User: A leucine on one strand of my target, a DUF4982 domain-containing protein from Streptomyces, lies against two loops of a nanobody. I want to know how substitutions around this site affect the design.

The target sequence is: MGPRHHFHLDARGHSVTVNVEGRRRGAVELLIDGKETGRADLRGRRPLLLCGELPTDPPVTVTVDVTLEPGAPRCVAVIDGAATPMPARPF

The starting nanobody is: QVQLQESGGGLVQPGGSLRLSCAASGSSISNKLVGWYRQAPGKQRELVAAINSYDSTAYADSVKGRFTISRDNAKNTVYLQMNSLKPEDTAVYYCTAIDPVTADTYWGQGTQVTVSS

In silico complex, binder last:
């Protein structure tokens, strides 16, 4: 069982959460307002790009770029071309 | 500083293809998150496609299966191959580059794509 990482950001009045968990067949999950909207297998620990949709009017795409190495995982959220590092949060 | 120059836009008939180029200068894009956005008149700017430094990609649902983003680091250029074009794809297309460490963001000036019979 590998370590779990939790990233969180509030954007446009909505919560954006990225969970990184697992060891041998880990996963990255993207949640918008607590609902999973994207998921990718954590293969080879390569940086992963996921996208989801903020339920604004009109809806806005959020893209998350998850980097696993070197060091602790990092996560950047991009909305309309603007990037914001996502803080890691305790569980 | 990174400067971005889009090219390859133009007028094309429905069902046609275009390839957009985003040539970068001033710094390498090999470690950048690069995106294509588009904006039609009177509409909100929207993400089309993105590619990270490890070639992971994401696409808007409206273009999946028709558009392909790719990177050529030797030419310091990112491409958007647009196939099966529809009138709804008519927009100004913008390239972006983001340094994922500093969050610095760079935009090109845009290139017009018009899909009309």
């Amino acid at each position: 069982m590998g370590p779990r990482h939790h990233f969180h950001l509030d954007a446009r009045g909505h919560s954006v959460t990225v969970n990184v968990e697992g060891r041998r067949r880990g996963a990255v999950e993207l949640l918008i307002d607590g609902k999973e909207t994207g998921r990718a297998d954590l293969r080879g620990r390569r940086p992963l790009l996921l996208c989801g949709e903020l339920p604004t009017d009109p809806p806005v795409t959020v893209t998350v770029d998850v980097t696993l190495e070197p060091g602790a995982p990092r996560c950047v959220a991009v909305i309309d071309g603007a990037a914001t590092p996502m803080p890691a949060r305790p569980f | 500083q990174v400067q971005l120059q889009e090219s390859g836009g133009g007028l094309v008939q429905p069902g046609g293809s275009l390839r957009l180029s985003c040539a970068a200068s001033g710094s390498s894009i090999s470690n950048k998150l690069v995106g294509w956005y588009r904006q039609a008149p009177g509409k909100q700017r929207e993400l089309v496609a993105a590619i990270n430094s490890y070639d992971s990609t994401a696409y808007a649902d409206s273009v999946k299966g028709r558009f392909t983003i790719s990177r050529d680091n030797a030419k310091n250029t990112v491409y958007l191959q647009m196939n099966s074009l529809k009138p709804e794809d008519t927009a100004v297309y913008y390239c972006t580059a983001i340094d994922p460490v500093t969050a610095d963001t760079y935009w090109g000036q845009g290139t017009q794509v018009t899909v009309s019979s």

Model: Every structure and outcome here is a computer prediction, with no laboratory measurement behind it. Numbering runs sequentially along each chain, without an antibody scheme.

That leucine is target L49, met by binder L33 in CDR1 and by S56 and A58 in CDR2. CDR3 lies along target V78 to A83, while the framework reaches target P58, T61, D80 and G81. Each trial is compared with the baseline, the best design so far.

User: What does I51F+N52D do in CDR2?

Model: The variant is expected to be a weaker binder. Binder N52 hydrogen-bonds to target D65, and aspartate replaces that bond with two neighboring negative charges. Position 51 only grazes target L49 with either side chain. Repulsion is the likely cause, though the substitutions are not separated.

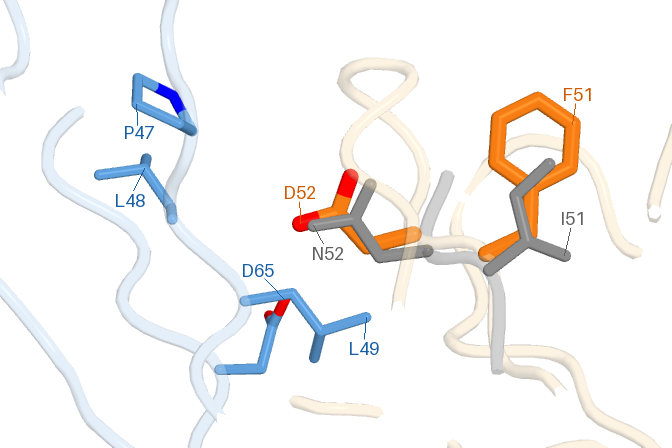
I51F+N52D near target L49 and D65, with old side chains gray, new ones orange and target residues blue. Throughout, dashed lines are the polar contacts of just the one model drawn; a bond that most other predictions lack is treated as absent in the text.

User: And Y54M, in the same loop?

Model: Predicted binding is about unchanged. The binder's tyrosine rests against target R46 and P47, whereas methionine just brushes R46. The ring's contacts therefore seem to contribute little overall. The starting design remains the baseline.

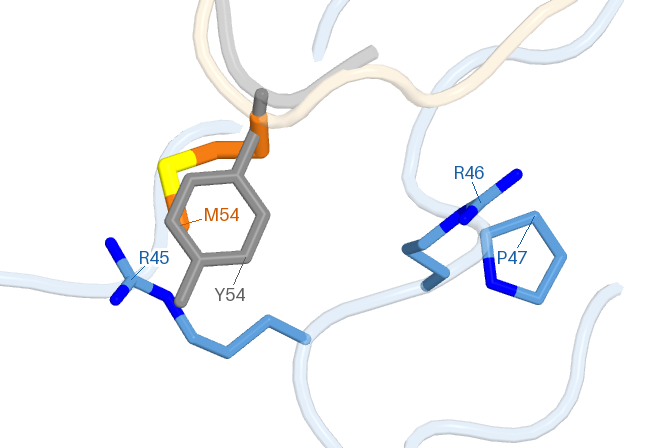
Y54M beside target R45, R46 and P47.

User: How does V101A+T105I fare in CDR3?

Model: It is far less likely to bind, by the model. Binder position 101 has no lasting target contact either way. T105 hydrogen-bonds to the backbone of target G81, while isoleucine, lacking a hydroxyl, leans on target A82 and A83 instead. A nonpolar branch may suit this exposed backbone poorly, although V101A could also affect the loop.

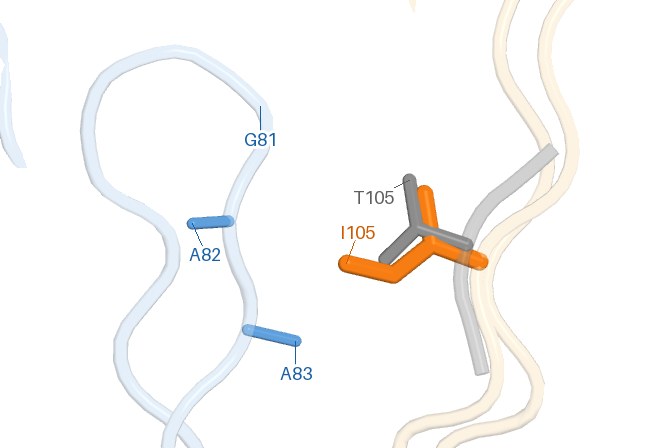
T105I beside target G81, A82 and A83.

User: What about I98R, also in CDR3?

Model: A much weaker binder is expected. Binder I98 sits against target V78 and A83, and with arginine the model finds no reliable placement for the nanobody. A long, charged side chain probably fits badly against these small nonpolar residues.

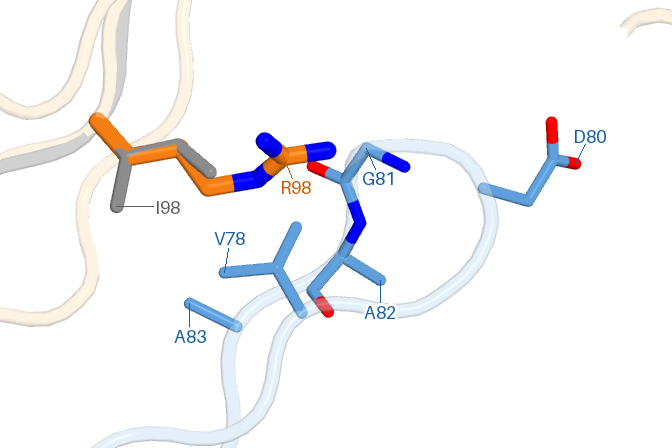
I98R laid onto the earlier design's pose, near target V78, G81 and A83.

User: What happens with L33H+Y54F?

Model: By the model, binding becomes less likely. Binder L33 lies against target L49, but histidine contacts target V78 instead. F54 keeps the contact with target P47 and loses R46. Since methionine at 54 is tolerated, I suspect the loss of leucine against leucine, but neither substitution is tested alone.

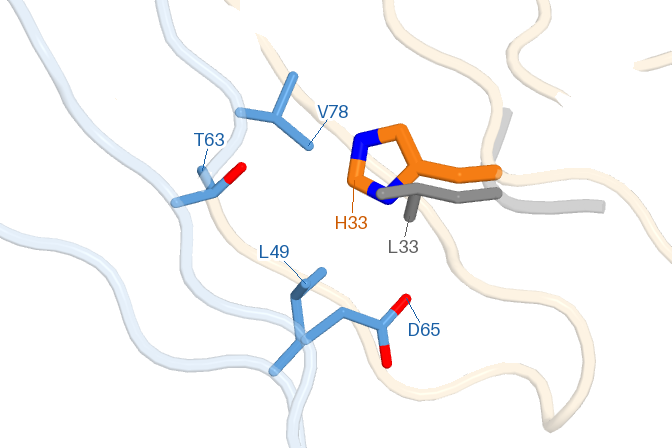
L33H among target L49, T63, D65 and V78.

User: And A58K+I98N, one each in CDR2 and CDR3?

Model: This pair is expected to make a stronger binder, and it becomes the baseline. Binder K58 covers target L49 and C51, as alanine does. N98 keeps the contacts with target V78 and A83, and its amide adds a hydrogen bond to the backbone of target G81.

Nearby, binder T105 now bonds to the backbone of target A83 and binder A103 meets target P85, while binder S56 loses its bond to target L49. The gain belongs to the pair.

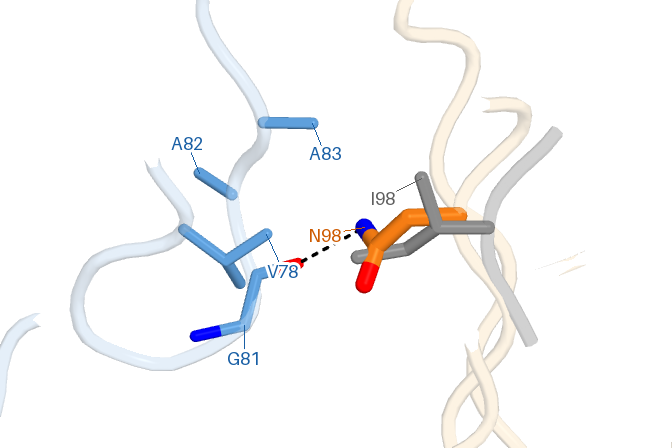
I98N beside target V78, G81, A82 and A83.

User: Starting from there, what does S56E+K58R do?

Model: The result is more likely to bind, by the model, so both substitutions carry forward. Binder S56 hardly reaches target L49, whereas E56 lies along target L48 and L49 and hydrogen-bonds to the L49 backbone. R58 keeps lysine's contacts and bonds to that backbone too. Binder N52 also settles against L49. These long side chains plausibly do two jobs, covering nonpolar residues with their stems and pairing with backbone through their tips.

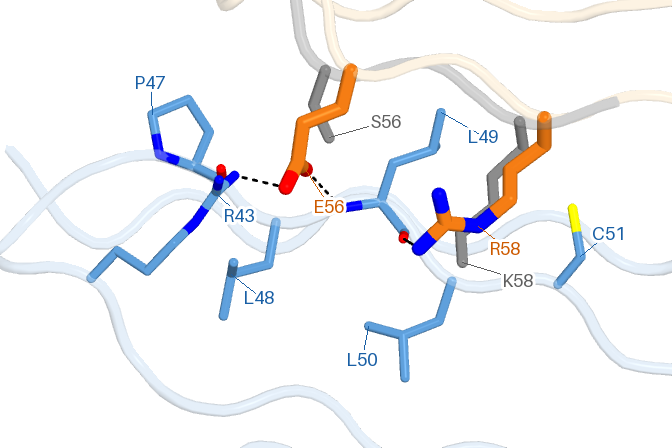
S56E+K58R along target L48, L49, L50 and C51.

User: What about N52D+D99E?

Model: The design is expected to bind far more weakly, and no dependable complex emerges. In the baseline, binder N52 touches target L49 and bonds to target D65, while binder D99 in CDR3 only skims target V76. Both trials containing N52D lose ground, which fits repulsion from D65, though each includes another substitution.

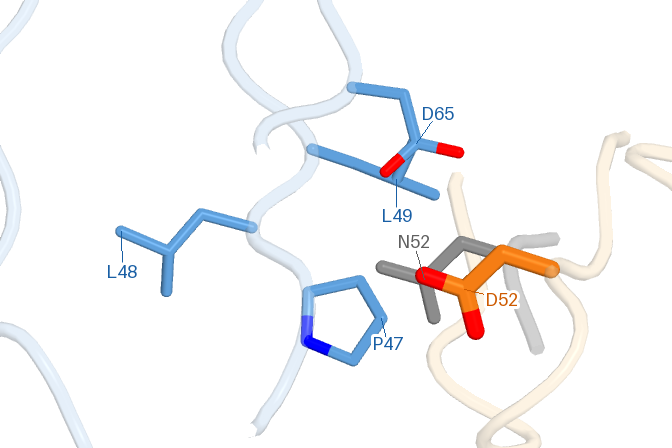
N52D near target L48, L49 and D65.

User: How does L33F+A50G turn out?

Model: Binding is much less likely, by the model, which cannot settle on a pose. Binder L33 now lies against target L49 and V78, and binder A50 in CDR2 lightly touches L49. A bulky ring might crowd the site, or glycine might loosen the nanobody's strand, but there are no new contacts to decide between them.

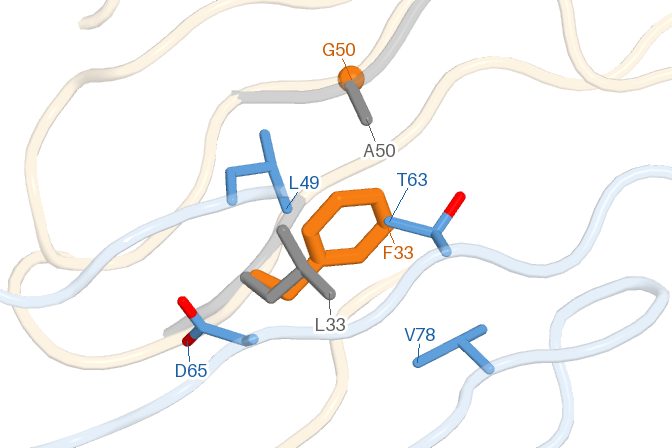
L33F+A50G laid onto the earlier design's pose, near target L49, T63, D65 and V78.

User: What if the charge is reversed with E56R?

Model: That is expected to give a weaker binder. The glutamate's contacts with target L48 and L49 disappear, including the backbone bond, and the binder's new arginine sits near target R43. This single substitution suggests that positive charge is unwelcome here.

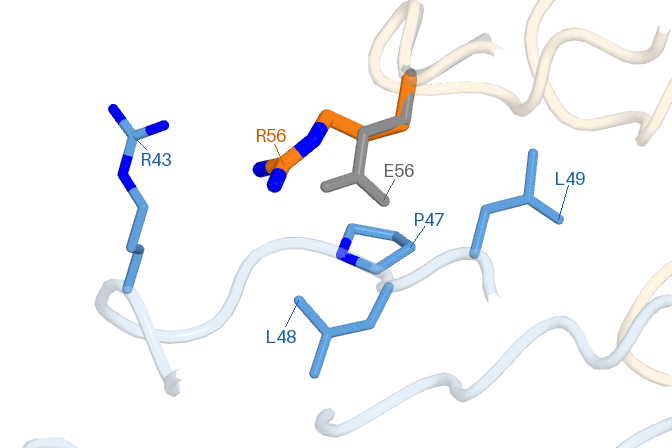
E56R near target R43, L48 and L49.

User: And N98I+T105I in CDR3?

Model: The model makes this variant far less likely to bind. Binder I98 still touches target V78 and A83 but cannot bond to target G81. I105 gives up the bond to target A83 and scarcely reaches G81.

The framework loses contacts too: binder Y37 with target D80 and the G81 backbone, and binder Q44 with target P58. Removing both polar groups may shift this whole side of the interface.

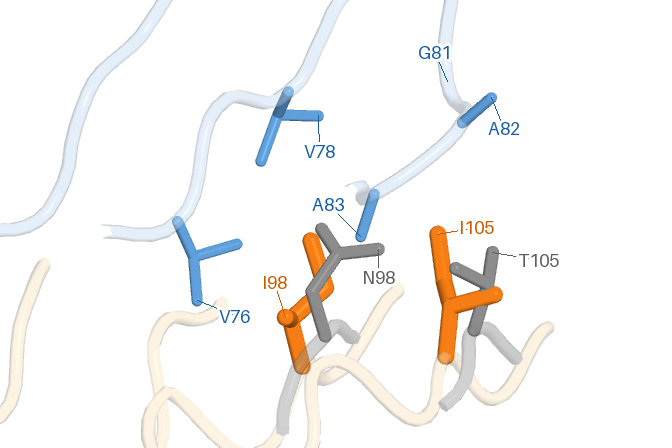
N98I+T105I near target V78, G81, A82 and A83.

User: What does Y54G do?

Model: It is expected to be a stronger binder and becomes the baseline. The tyrosine's contacts with target R46 and P47 give way to a hydrogen bond from the binder's backbone to R46. Glycine may let CDR2 bend or approach in a way that larger residues hinder.

Elsewhere, binder Q44 bonds to the backbone of target P59, and binder P100 meets target T67. In this baseline, binder E56 also forms a salt bridge with target R43.

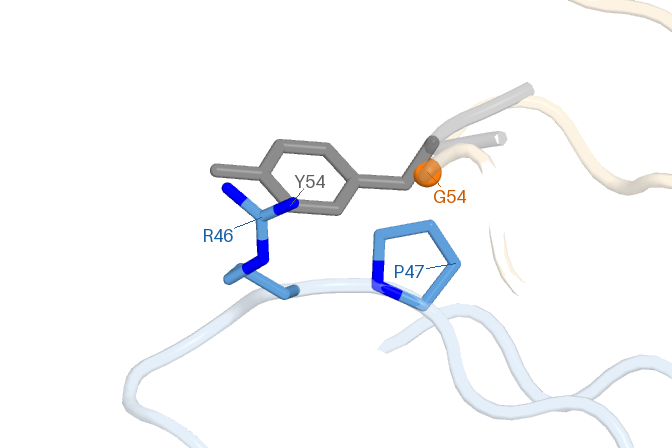
Y54G beside target R46 and P47.

User: What comes of E56Q+R58G?

Model: This one is less likely to bind, by the model. Binder Q56 keeps the contact with target L48 and the bond to the L49 backbone, but being neutral it loses the salt bridge to target R43. G58 loses arginine's backbone bond and leaves target L49 and C51 mostly uncovered. Binder L33, Q44 and P100 also shed contacts. Either substitution could be responsible.

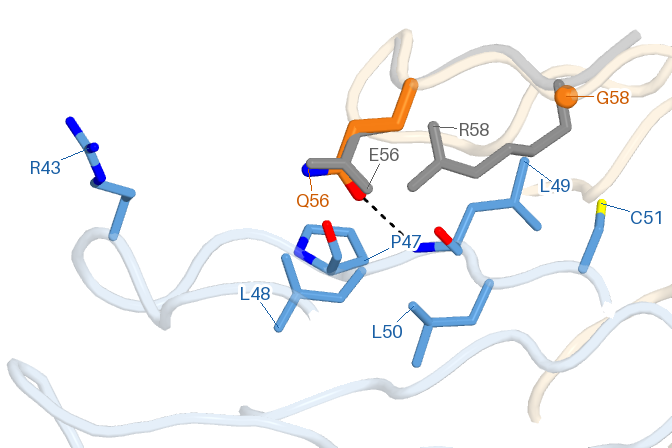
E56Q+R58G near target R43, L48, L49 and C51.

User: And L33F+E56I?

Model: The expectation is a far weaker binder. F33 keeps the leucine's contacts with target L49, D65 and V78 and adds target T63. I56 touches target L49 but forms neither the salt bridge nor the backbone bond, and binder Q44 and P100 lose contacts. The missing polar interactions are a plausible cause, yet both trials with L33F fall sharply, so the ring is suspect too.

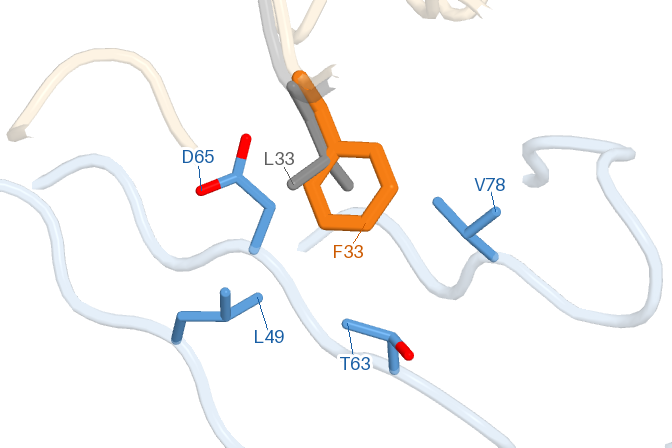
L33F among target L49, T63, D65 and V78.

User: How about T105S?

Model: It is about as likely to bind as the baseline, which stays. Serine keeps the binder's hydrogen bond to the backbone of target A83, so threonine's methyl group appears dispensable. Both trials with isoleucine here drop steeply, consistent with a preference for something small and polar.

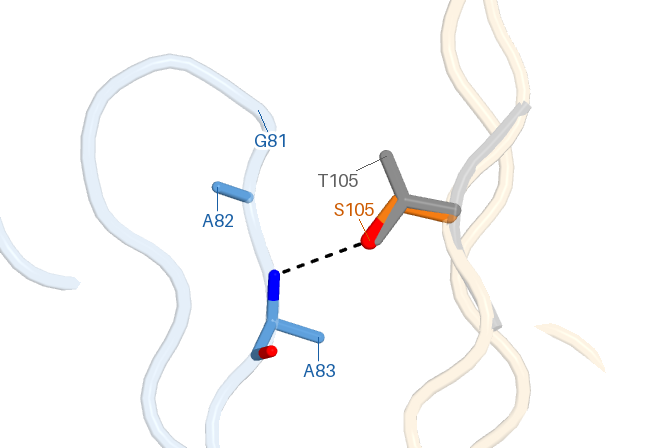
T105S beside target G81, A82 and A83.

User: What does E56D+N98T do?

Model: Expected binding stays roughly level, and the baseline is kept. Binder D56 preserves the salt bridge to target R43 and the bond to the L49 backbone, so a shorter acid seems adequate. T98 makes only faint contact with target V78 and A83 and loses the bond to target G81. Binder T105 loses its backbone bond, and binder L33 and W107 each lose a contact. The contacts do not explain why this costs so little, but it cautions against calling either CDR3 bond essential.

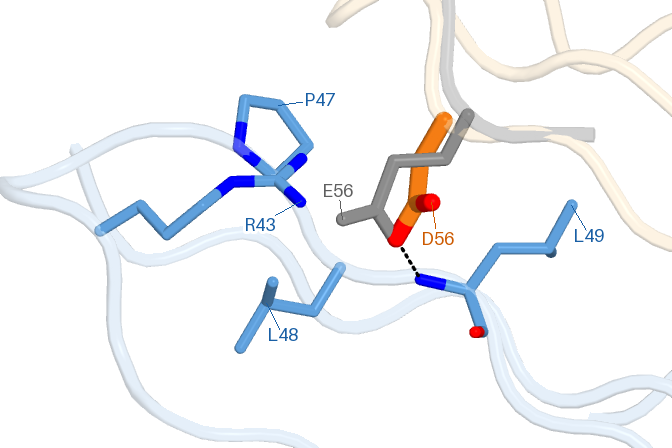
E56D near target R43, L48 and L49.

User: Which design is best overall, and what does this target want?

Model: The best carries Y54G+S56E+A58R+I98N. It is expected to be a much stronger binder than the start, and its modelled interface is confident.

Its sequence is: QVQLQESGGGLVQPGGSLRLSCAASGSSISNKLVGWYRQAPGKQRELVAAINSGDETRYADSVKGRFTISRDNAKNTVYLQMNSLKPEDTAVYYCTANDPVTADTYWGQGTQVTVSS

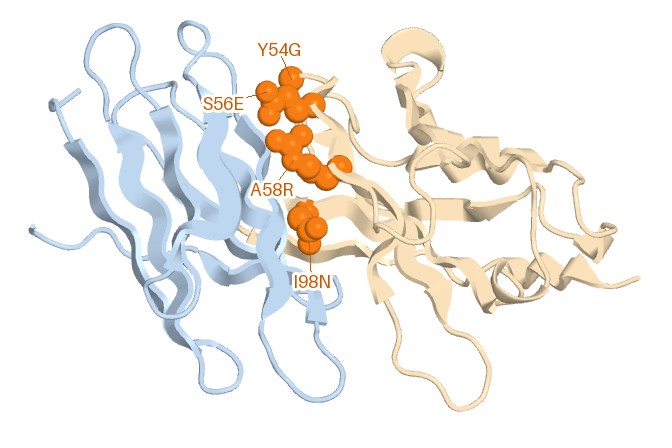
The final complex, with the target pale blue, the binder pale orange and side chains that differ from the start as orange spheres.

Around target L49, the predictions favor nonpolar cover combined with backbone hydrogen bonds. On the binder, that means leucine at 33, an acid at 56 facing target R43, and a long side chain such as arginine at 58. They also favor neutral asparagine at 52 opposite target D65, and glycine at 54 beside target R46.

Along target V78 to A83, they favor compact polar side chains: asparagine at binder 98, with threonine tolerated in one pairing, and threonine or serine at 105. Framework residues Y37, Q44, R45, L47 and W107 complete the interface, including a salt bridge from binder R45 to target D80, but no trial varies them.

The clearest things to avoid are arginine at binder 56 or 98, each tested alone. On the evidence of paired substitutions, the predictions also disfavor aspartate at 52, a ring at 33 and isoleucine at 105.